# Minibinder interface with valyl-tRNA synthetase

The target was valyl-tRNA synthetase from Ectothiorhodospiraceae.

Target sequence: MKMSLDGADGTYRIQGYADGEIRINDVRYGQSLLVAPDTLITEWGPTSLEAVGRTDFKPVHELDPEVVLLGTGARQIFPSRELMLGMFESGIGLEVMDTASACRTYNVLMSEGRRVVAALIIDQGR

Starting binder sequence: QIRINKKAAKKLKESIAPPMYNAIADLAEKRLGRKLTDLDVIQFMVEENVVYRKKHEALVAAQ

Folding the sequences together gives this model.
């Protein structure tokens, strides 16, 4: 039996985050993305927190998460009331933190088998 | 109506960032047409959002 280090069980792990790049399963990403244990969406559009609207979270709703981690970049910055209330009214638990913290929290929740989505803003890569 | 445990409700509120809590509290007060206590707001949250309902249940079970 041959064991693969990546992709054998179909899970995405965040291996690192530094200077506007996120490493997931040995690939570096310099753009905002959505990551869940079984799904990676790298064409997630917002290039900054200011650009985030309710429609940008449609793919998040389709993943049916228990918890969404919003990583806001180098610092924790709360999104609009409209976004926060939209997530609340949709039955989603939204947690807002800097992106480094979101990466760490994602790995913890993923290892616990929780239905988590990390929405990670990287604003350096416009 | 979901029964709210006062101790668990306090812990649940403490787990919510103030900007998020305040936004939901304002929504609840607008919908119910009156000022709400923290316990009233937690009641609203638990009834309206399954994630907060499950968090409350877990906090009760941990007692």
């Amino acid at each position: 039996m041959k064991m693969s280090l990546d992709g054998a069980d179909g899970t995405y792990r965040i291996q690192g985050y530094a200077d506007g790049e996120i490493r997931i399963n040995d690939v570096r990403y310099g753009q905002s993305l959505l990551v869940a244990p079984d799904t990676l969406i790298t064409e997630w559009g917002p290039t900054s927190l200011e650009a985030v609207g309710r429609t940008d979270f449609k793919p998040v709703h389709e993943l049916d998460p228990e918890v969404v981690l919003l990583g806001t970049g180098a610092r924790q910055i709360f999104p609009s009331r409209e976004l926060m209330l939209g997530m609340f009214e949709s039955g989603i638990g939204l947690e807002v933190m800097d992106t480094a913290s979101a990466c760490r929290t994602y790995n913890v929740l993923m290892s616990e088998g929780r239905r988590v989505v990390a929405a990670l803003i990287i604003d350096q890569g416009r | 109506q979901i029964r709210i445990n006062k101790k668990a409700a306090k812990k649940l509120k403490e787990s919510i960032a103030p900007p998020m809590y305040n936004a939901i509290a304002d929504l609840a007060e607008k919908r119910l047409g009156r000022k709400l206590t923290d316990l009233d707001v937690i009641q609203f949250m638990v009834e309206e959002n399954v994630v907060y309902r499950k968090k409350h249940e877990a906090l009760v079970a941990a007692q």

Every structure here was computed, and every binding outcome is a prediction drawn from a modeled interface, not a measurement.

## Binder helices 2 and 3

Applied to the starting design, Phe44→Pro was predicted to disfavor binding strongly. Phe44, in binder helix 3, had rested against target Phe88, and the proline candidate could not be placed reliably on the target. Proline removes the aromatic ring and lacks the backbone NH that a helix needs, so it may have harmed both contact and fold.

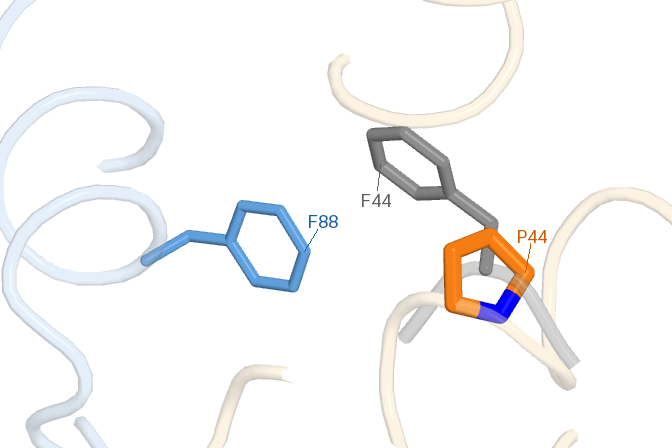
Phe44→Pro beside target Phe88, with the old side chain in gray, the new one in orange and the target's residues in blue. These views use one predicted model apiece and draw its polar contacts as dashes; a bond that most other predictions lack is treated as absent in the text.

Due to Asn5→Asp and Met20→Glu, the modeled interaction was severely undermined. Binder loop position 5 had no consistent contact in either form. In helix 2, Met20 had touched target Met84 and Leu94, whereas glutamate kept only Met84. Placing a charge among nonpolar side chains was the likelier cost, although neither swap was tested alone.

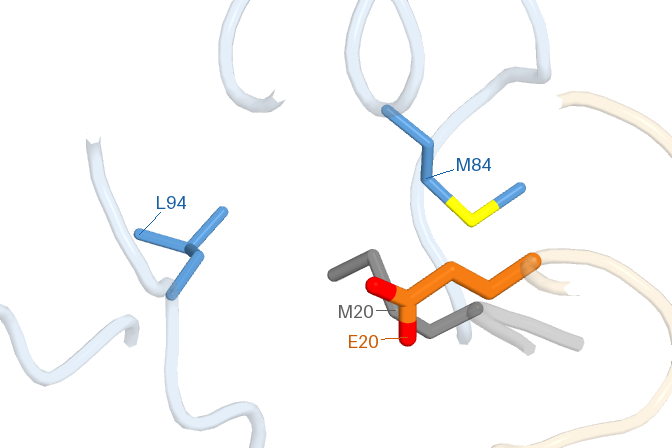
Met20→Glu with target Met84 and Leu94.

In the prediction, Pro19→Asn with Arg31→Ile seemed highly unfavorable to binding. Both positions lay in binder helix 2, where Pro19 had leaned on target Phe78 and Arg31 had formed a salt bridge with target Glu89. No dependable binding arrangement emerged, so the loss of ring packing could not be separated from the loss of the charge pair.

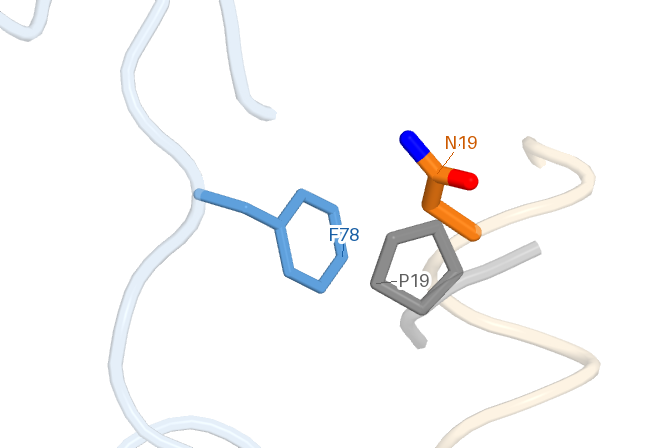
Pro19→Asn next to target Phe78.

The candidate with Leu27→His and Phe44→Gln was predicted to be a weaker binder than the running best. Leu27, in binder helix 2, had nestled against target Leu85, Phe88 and Glu89. Histidine kept Leu85 and hydrogen-bonded to Glu89 but lost Phe88, and the salt bridge from binder Arg31 disappeared. Gln44 made no lasting contact. Both polar replacements thus withdrew packing from target Phe88, a plausible reason for the decline.

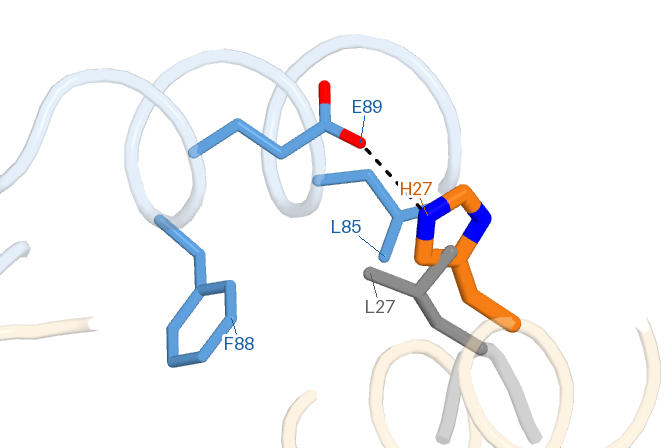
Leu27→His among target Leu85, Phe88 and Glu89.

## The Asn49 loop and the early turns of helix 2

For Asn49→Leu, the computed binding outlook was strongly negative. Asn49, in the loop between binder helices 3 and 4, had hydrogen-bonded to the backbone of target Phe88 while touching that residue and Gly91. With leucine, the binder's placement became uncertain. Leucine is similar in size but its side chain cannot hydrogen-bond, which suggested that the amide helped anchor the loop.

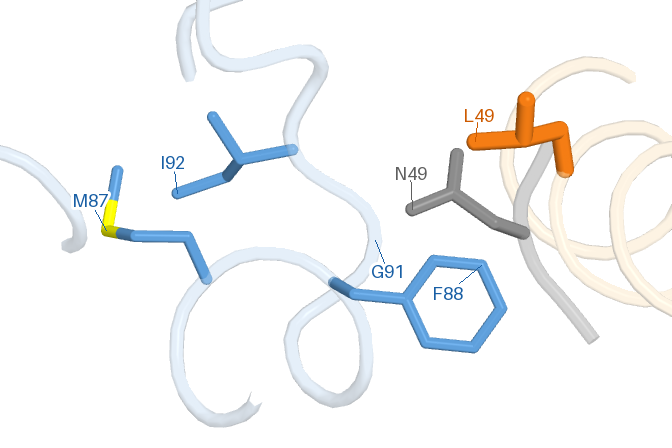
Asn49→Leu laid onto the earlier design's pose, with target Met87, Phe88, Gly91 and Ile92.

Under Ala23→Met, predicted affinity moved sharply downward. Ala23, in binder helix 2, had sat against target Arg81 and Leu85, and the methionine candidate gave no trustworthy complex. Alanine lets helices approach closely, so a long side chain probably had too little room here.

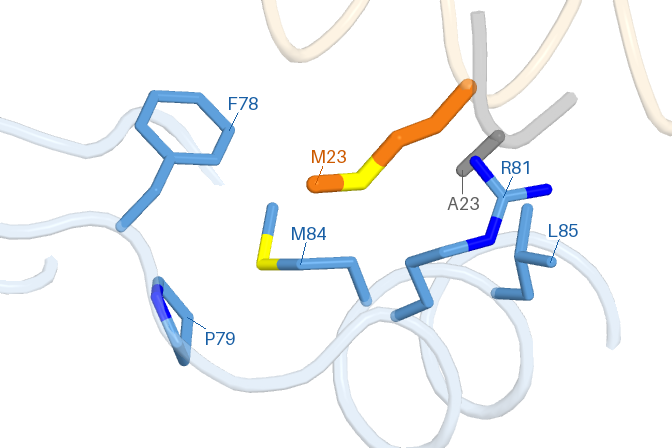
Ala23→Met with target Phe78, Pro79, Arg81, Met84 and Leu85.

Applied to the running best, still the starting design, Met20→Ile was predicted to favor binding. Methionine had contacted target Met84 and Leu94; isoleucine contacted Phe78 and Met84, while binder Ala23 lost its contact with target Arg81. Unlike the earlier glutamate, isoleucine kept the position hydrophobic, and its branched shape may have fitted better beside Phe78. This swap was carried forward in the new running best.

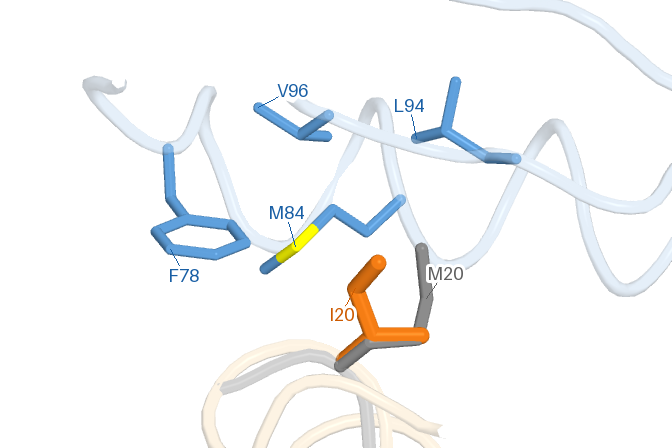
Met20→Ile among target Phe78, Met84, Leu94 and Val96.

## Around target Arg81, Leu85 and Phe88

Due to Asp26→Leu and Glu48→Asp, the predicted interaction was greatly undermined. Asp26, in binder helix 2, had formed a salt bridge with target Arg81, which leucine only grazed. In helix 3, the shorter Asp48 still met target Phe88 as glutamate had, but the binder shifted on the target. The missing charge pair could explain the result, though aspartate's poorer fit to helices might also have contributed.

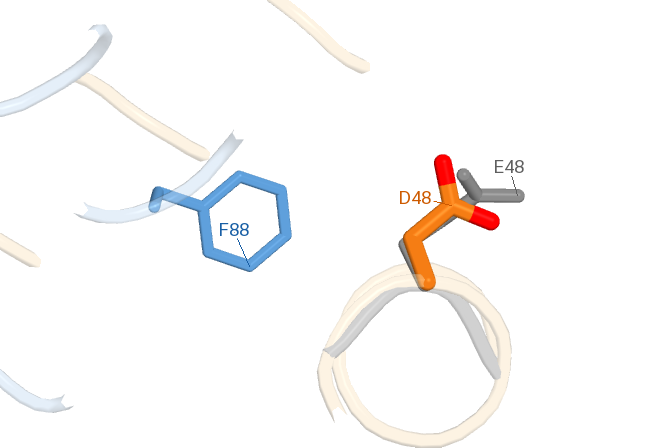
Glu48→Asp beside target Phe88.

When placed in the running best, Leu27→Asn seemed unfavorable to binding in the model. Asparagine stayed against target Leu85 but gave up leucine's contacts with Phe88 and Glu89, and binder Arg31 again lost its salt bridge to Glu89. A small polar amide apparently could not cover this largely nonpolar face of the target helix as leucine had.

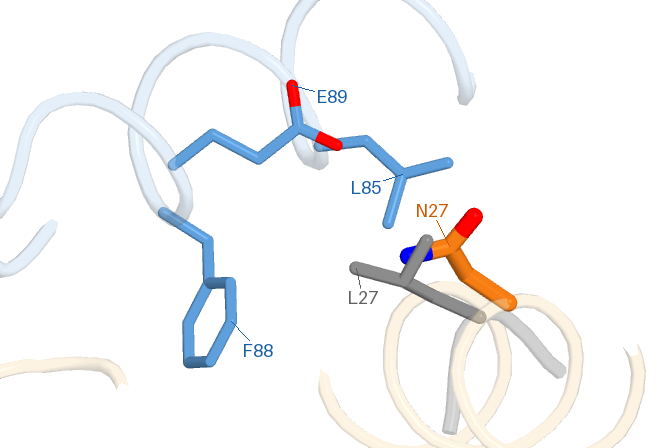
Leu27→Asn with target Leu85, Phe88 and Glu89.

The candidate carrying Asp26→Arg and Tyr52→Phe was expected to bind far more weakly than the running best. Binder Asp26 had paired with target Arg81, and Tyr52, in helix 4, had lain against target Phe88. The new complex was too uncertain to read contacts from. Arginine facing arginine would probably be repulsive, but a cost from removing the tyrosine hydroxyl could not be excluded.

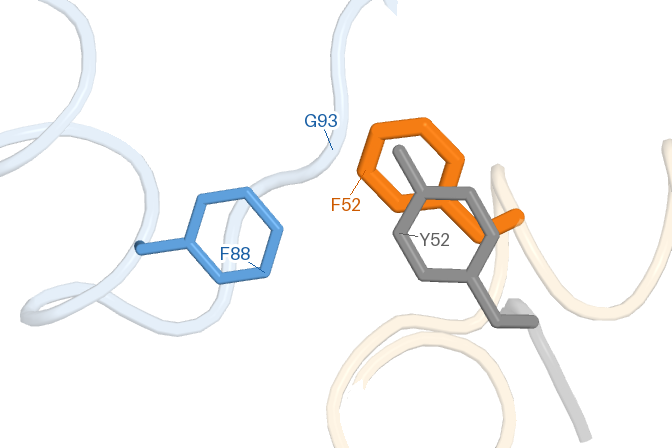
Tyr52→Phe near target Phe88 and Gly93.

With Ala23→Ser and Asn49→Ser, the predicted binding outlook was very negative. Ser23 touched target Leu85 just as alanine had. In the running best, binder Asn49 had hydrogen-bonded to the backbones of target Phe88 and Ile92; serine lost those bonds and the Gly91 contact, retaining only packing against Phe88. Binder Val51 also parted from target Glu66. Serine may have been too short to reach the backbone, although the added polarity at position 23 could have shared the blame.

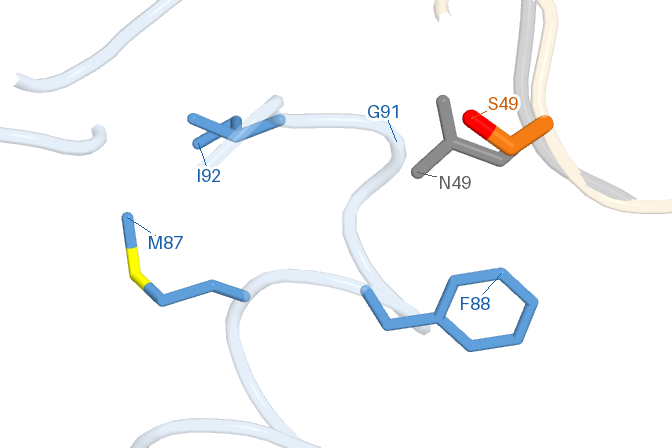
Asn49→Ser with target Met87, Phe88, Gly91 and Ile92.

Under Leu27→His alone, computed affinity fell steeply. Histidine again kept target Leu85 and hydrogen-bonded to Glu89 while losing Phe88. The bridge from binder Arg31 to target Glu89 vanished, as did the contact between binder Val51 and target Glu66. The new hydrogen bond seemed a poor trade for leucine's packing. The drop was larger than when this swap accompanied Phe44→Gln, but that comparison had been against a different running best.

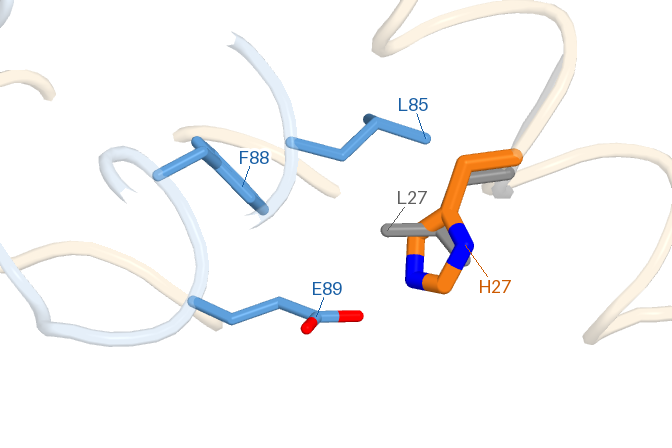
Leu27→His facing target Leu85, Phe88 and Glu89.

Applied to the running best, Glu48→Tyr heavily disfavored predicted binding. Tyrosine still met target Phe88 from helix 3, but the binder moved: its Tyr52 gained a contact with target Gly93, and its Asn49 lost the hydrogen bond to the backbone of target Ile92. The bulky ring may have nudged the neighboring loop out of position, at a cost that extra packing did not repay.

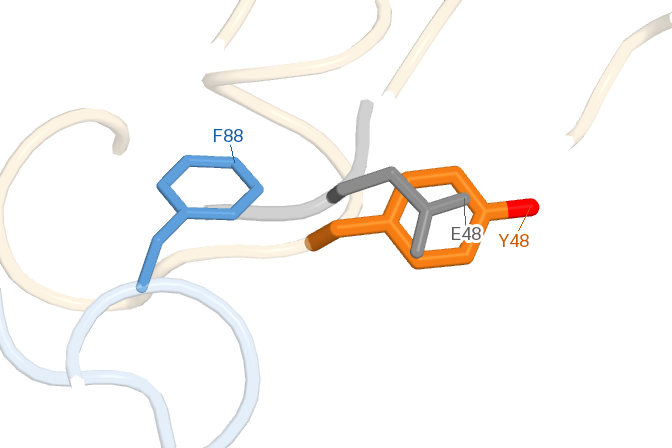
Glu48→Tyr next to target Phe88.

Due to Ala23→Thr and Tyr52→Ser, the computed interaction was badly undermined. Binder Ala23 had touched target Leu85, and Tyr52 had touched target Phe88; after the swaps, no reliable docking remained. Branched threonine might have crowded the gap between the helices, while serine removed an aromatic partner of Phe88. Either could have been responsible.

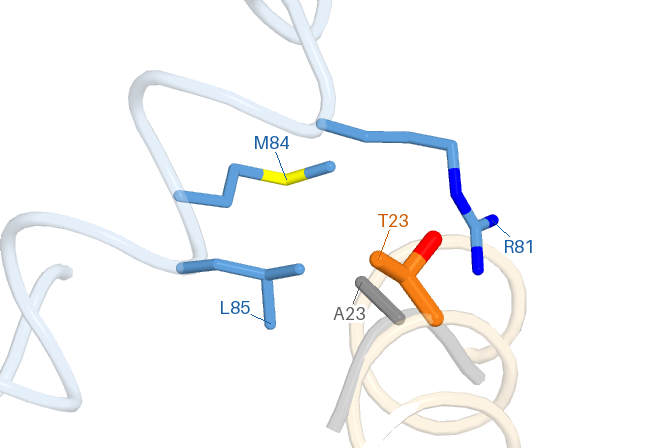
Ala23→Thr laid onto the earlier design's pose, with target Arg81, Met84 and Leu85.

The Asp26→Met and Phe44→Leu candidate was modeled as a weaker binder than the running best. It sat differently on the target, with Met26 against target Val108 in place of aspartate's salt bridge to Arg81. Leu44 held no regular contact where phenylalanine had met target Phe88. The methionine contact belonged to another binding arrangement, so it offered no evidence that the original site welcomed a nonpolar residue.

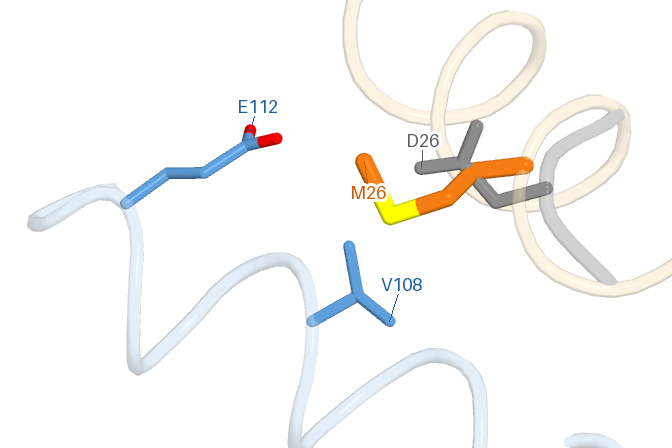
Asp26→Met with target Val108 and Glu112, the old binder laid onto the new pose.

For Pro19→Ile with Tyr52→Leu, the modeled binding outlook was deeply negative. Binder Pro19 and Tyr52 had presented their rings to target Phe78 and Phe88, respectively, and this candidate found no convincing position. Both replacements were hydrophobic, which suggested that shape, or proline's backbone rigidity, mattered at one or both sites.

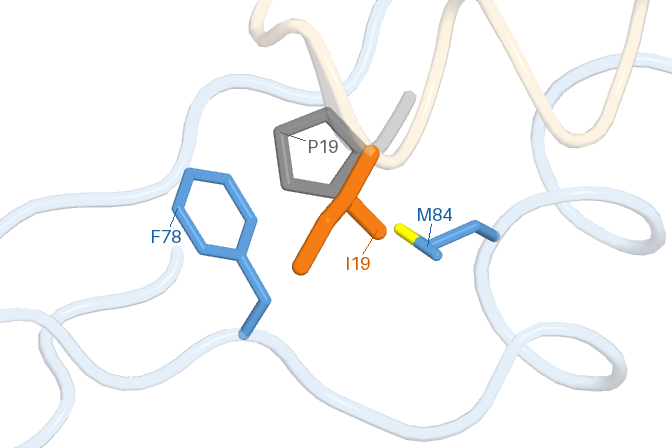
Pro19→Ile laid onto the earlier design's pose, with target Phe78 and Met84.

## Binder helix 4 and the target strands

Under Lys55→Tyr, expected affinity moved far downward. Lys55, in binder helix 4, had formed a salt bridge with Glu95 on a target strand. With tyrosine, the model could not settle on a bound arrangement. A neutral, rigid ring probably could not stand in for a flexible positive side chain facing that acid.

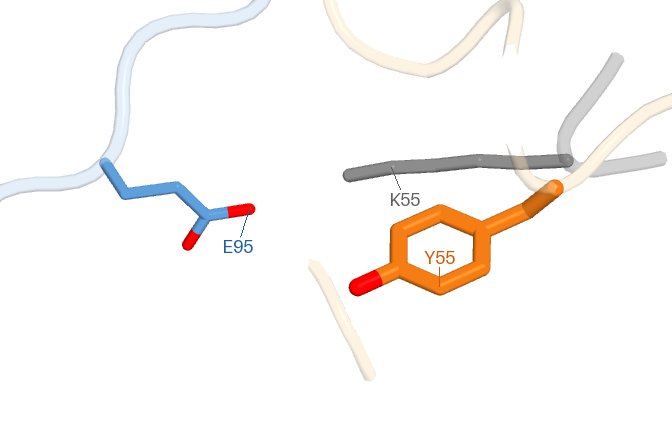
Lys55→Tyr laid onto the earlier design's pose, beside target Glu95.

When placed in the running best, Val50→Pro and Val51→Tyr seemed favorable to predicted binding. At the start of binder helix 4, Val50 had only brushed target Gly91, whereas proline packed against it. Val51 had contacted target Glu66 and Gly93; tyrosine kept these, reached Val67 and Glu95, and hydrogen-bonded to Glu95. Binder Lys54 gained a salt bridge with target Glu66, although it also came near the like charge of target Arg114.

Proline is often tolerated in a helix's first turn, and tyrosine can lie across strands while offering a hydroxyl to an acid. Either or both may have helped, and they were carried forward together.

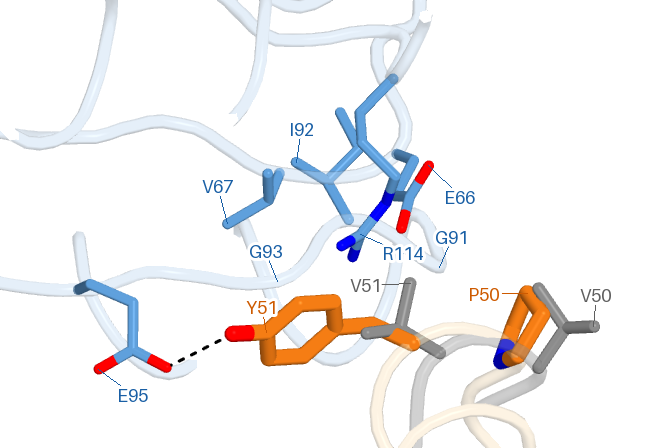
Val50→Pro and Val51→Tyr with target Glu66, Val67, Gly91, Ile92, Gly93, Glu95 and Arg114.

## The whole interface

The best design overall combined Met20→Ile, Val50→Pro and Val51→Tyr. It was predicted to bind far better than the starting design, and its interface was modeled with confidence.

Final binder sequence: QIRINKKAAKKLKESIAPPIYNAIADLAEKRLGRKLTDLDVIQFMVEENPYYRKKHEALVAAQ

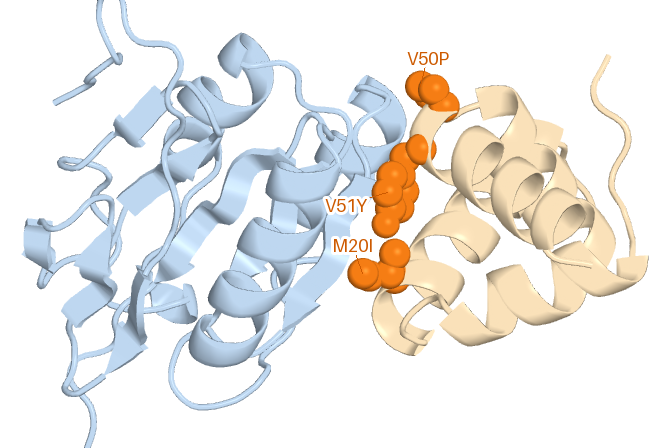
The whole final complex, with the target in pale blue, the binder in pale orange and the side chains that differ from the start as orange spheres.

The predictions favored a binder that enclosed target Phe88, here with Ile24, Leu27, Phe44, Met45, Glu48, Asn49 and Tyr52. Single swaps supported nonpolar leucine at binder position 27, glutamate over a bulky ring at 48, and an amide able to reach the target backbone at 49. The case for Phe44 and Tyr52 was less direct, resting on paired swaps and a proline substitution.

Along binder helix 2, the models preferred a branched hydrophobic residue at 20, facing target Phe78 and Met84, and a small alanine at 23, against target Leu85. Pro19 and the acidic Asp26, partner of target Arg81, also appeared worth keeping, though neither was changed alone. The salt bridge from binder Arg31 was absent from the final model and so seemed dispensable. On helix 4, the predictions favored Pro50 and Tyr51 together, with a positive Lys55 facing target Glu95.

The predictions argued against polar or charged residues at binder positions 20 and 27, added bulk at 23 and 48, proline at 44, and swaps that sacrificed the backbone hydrogen bonds of Asn49 or the salt bridges to target Arg81 and Glu95.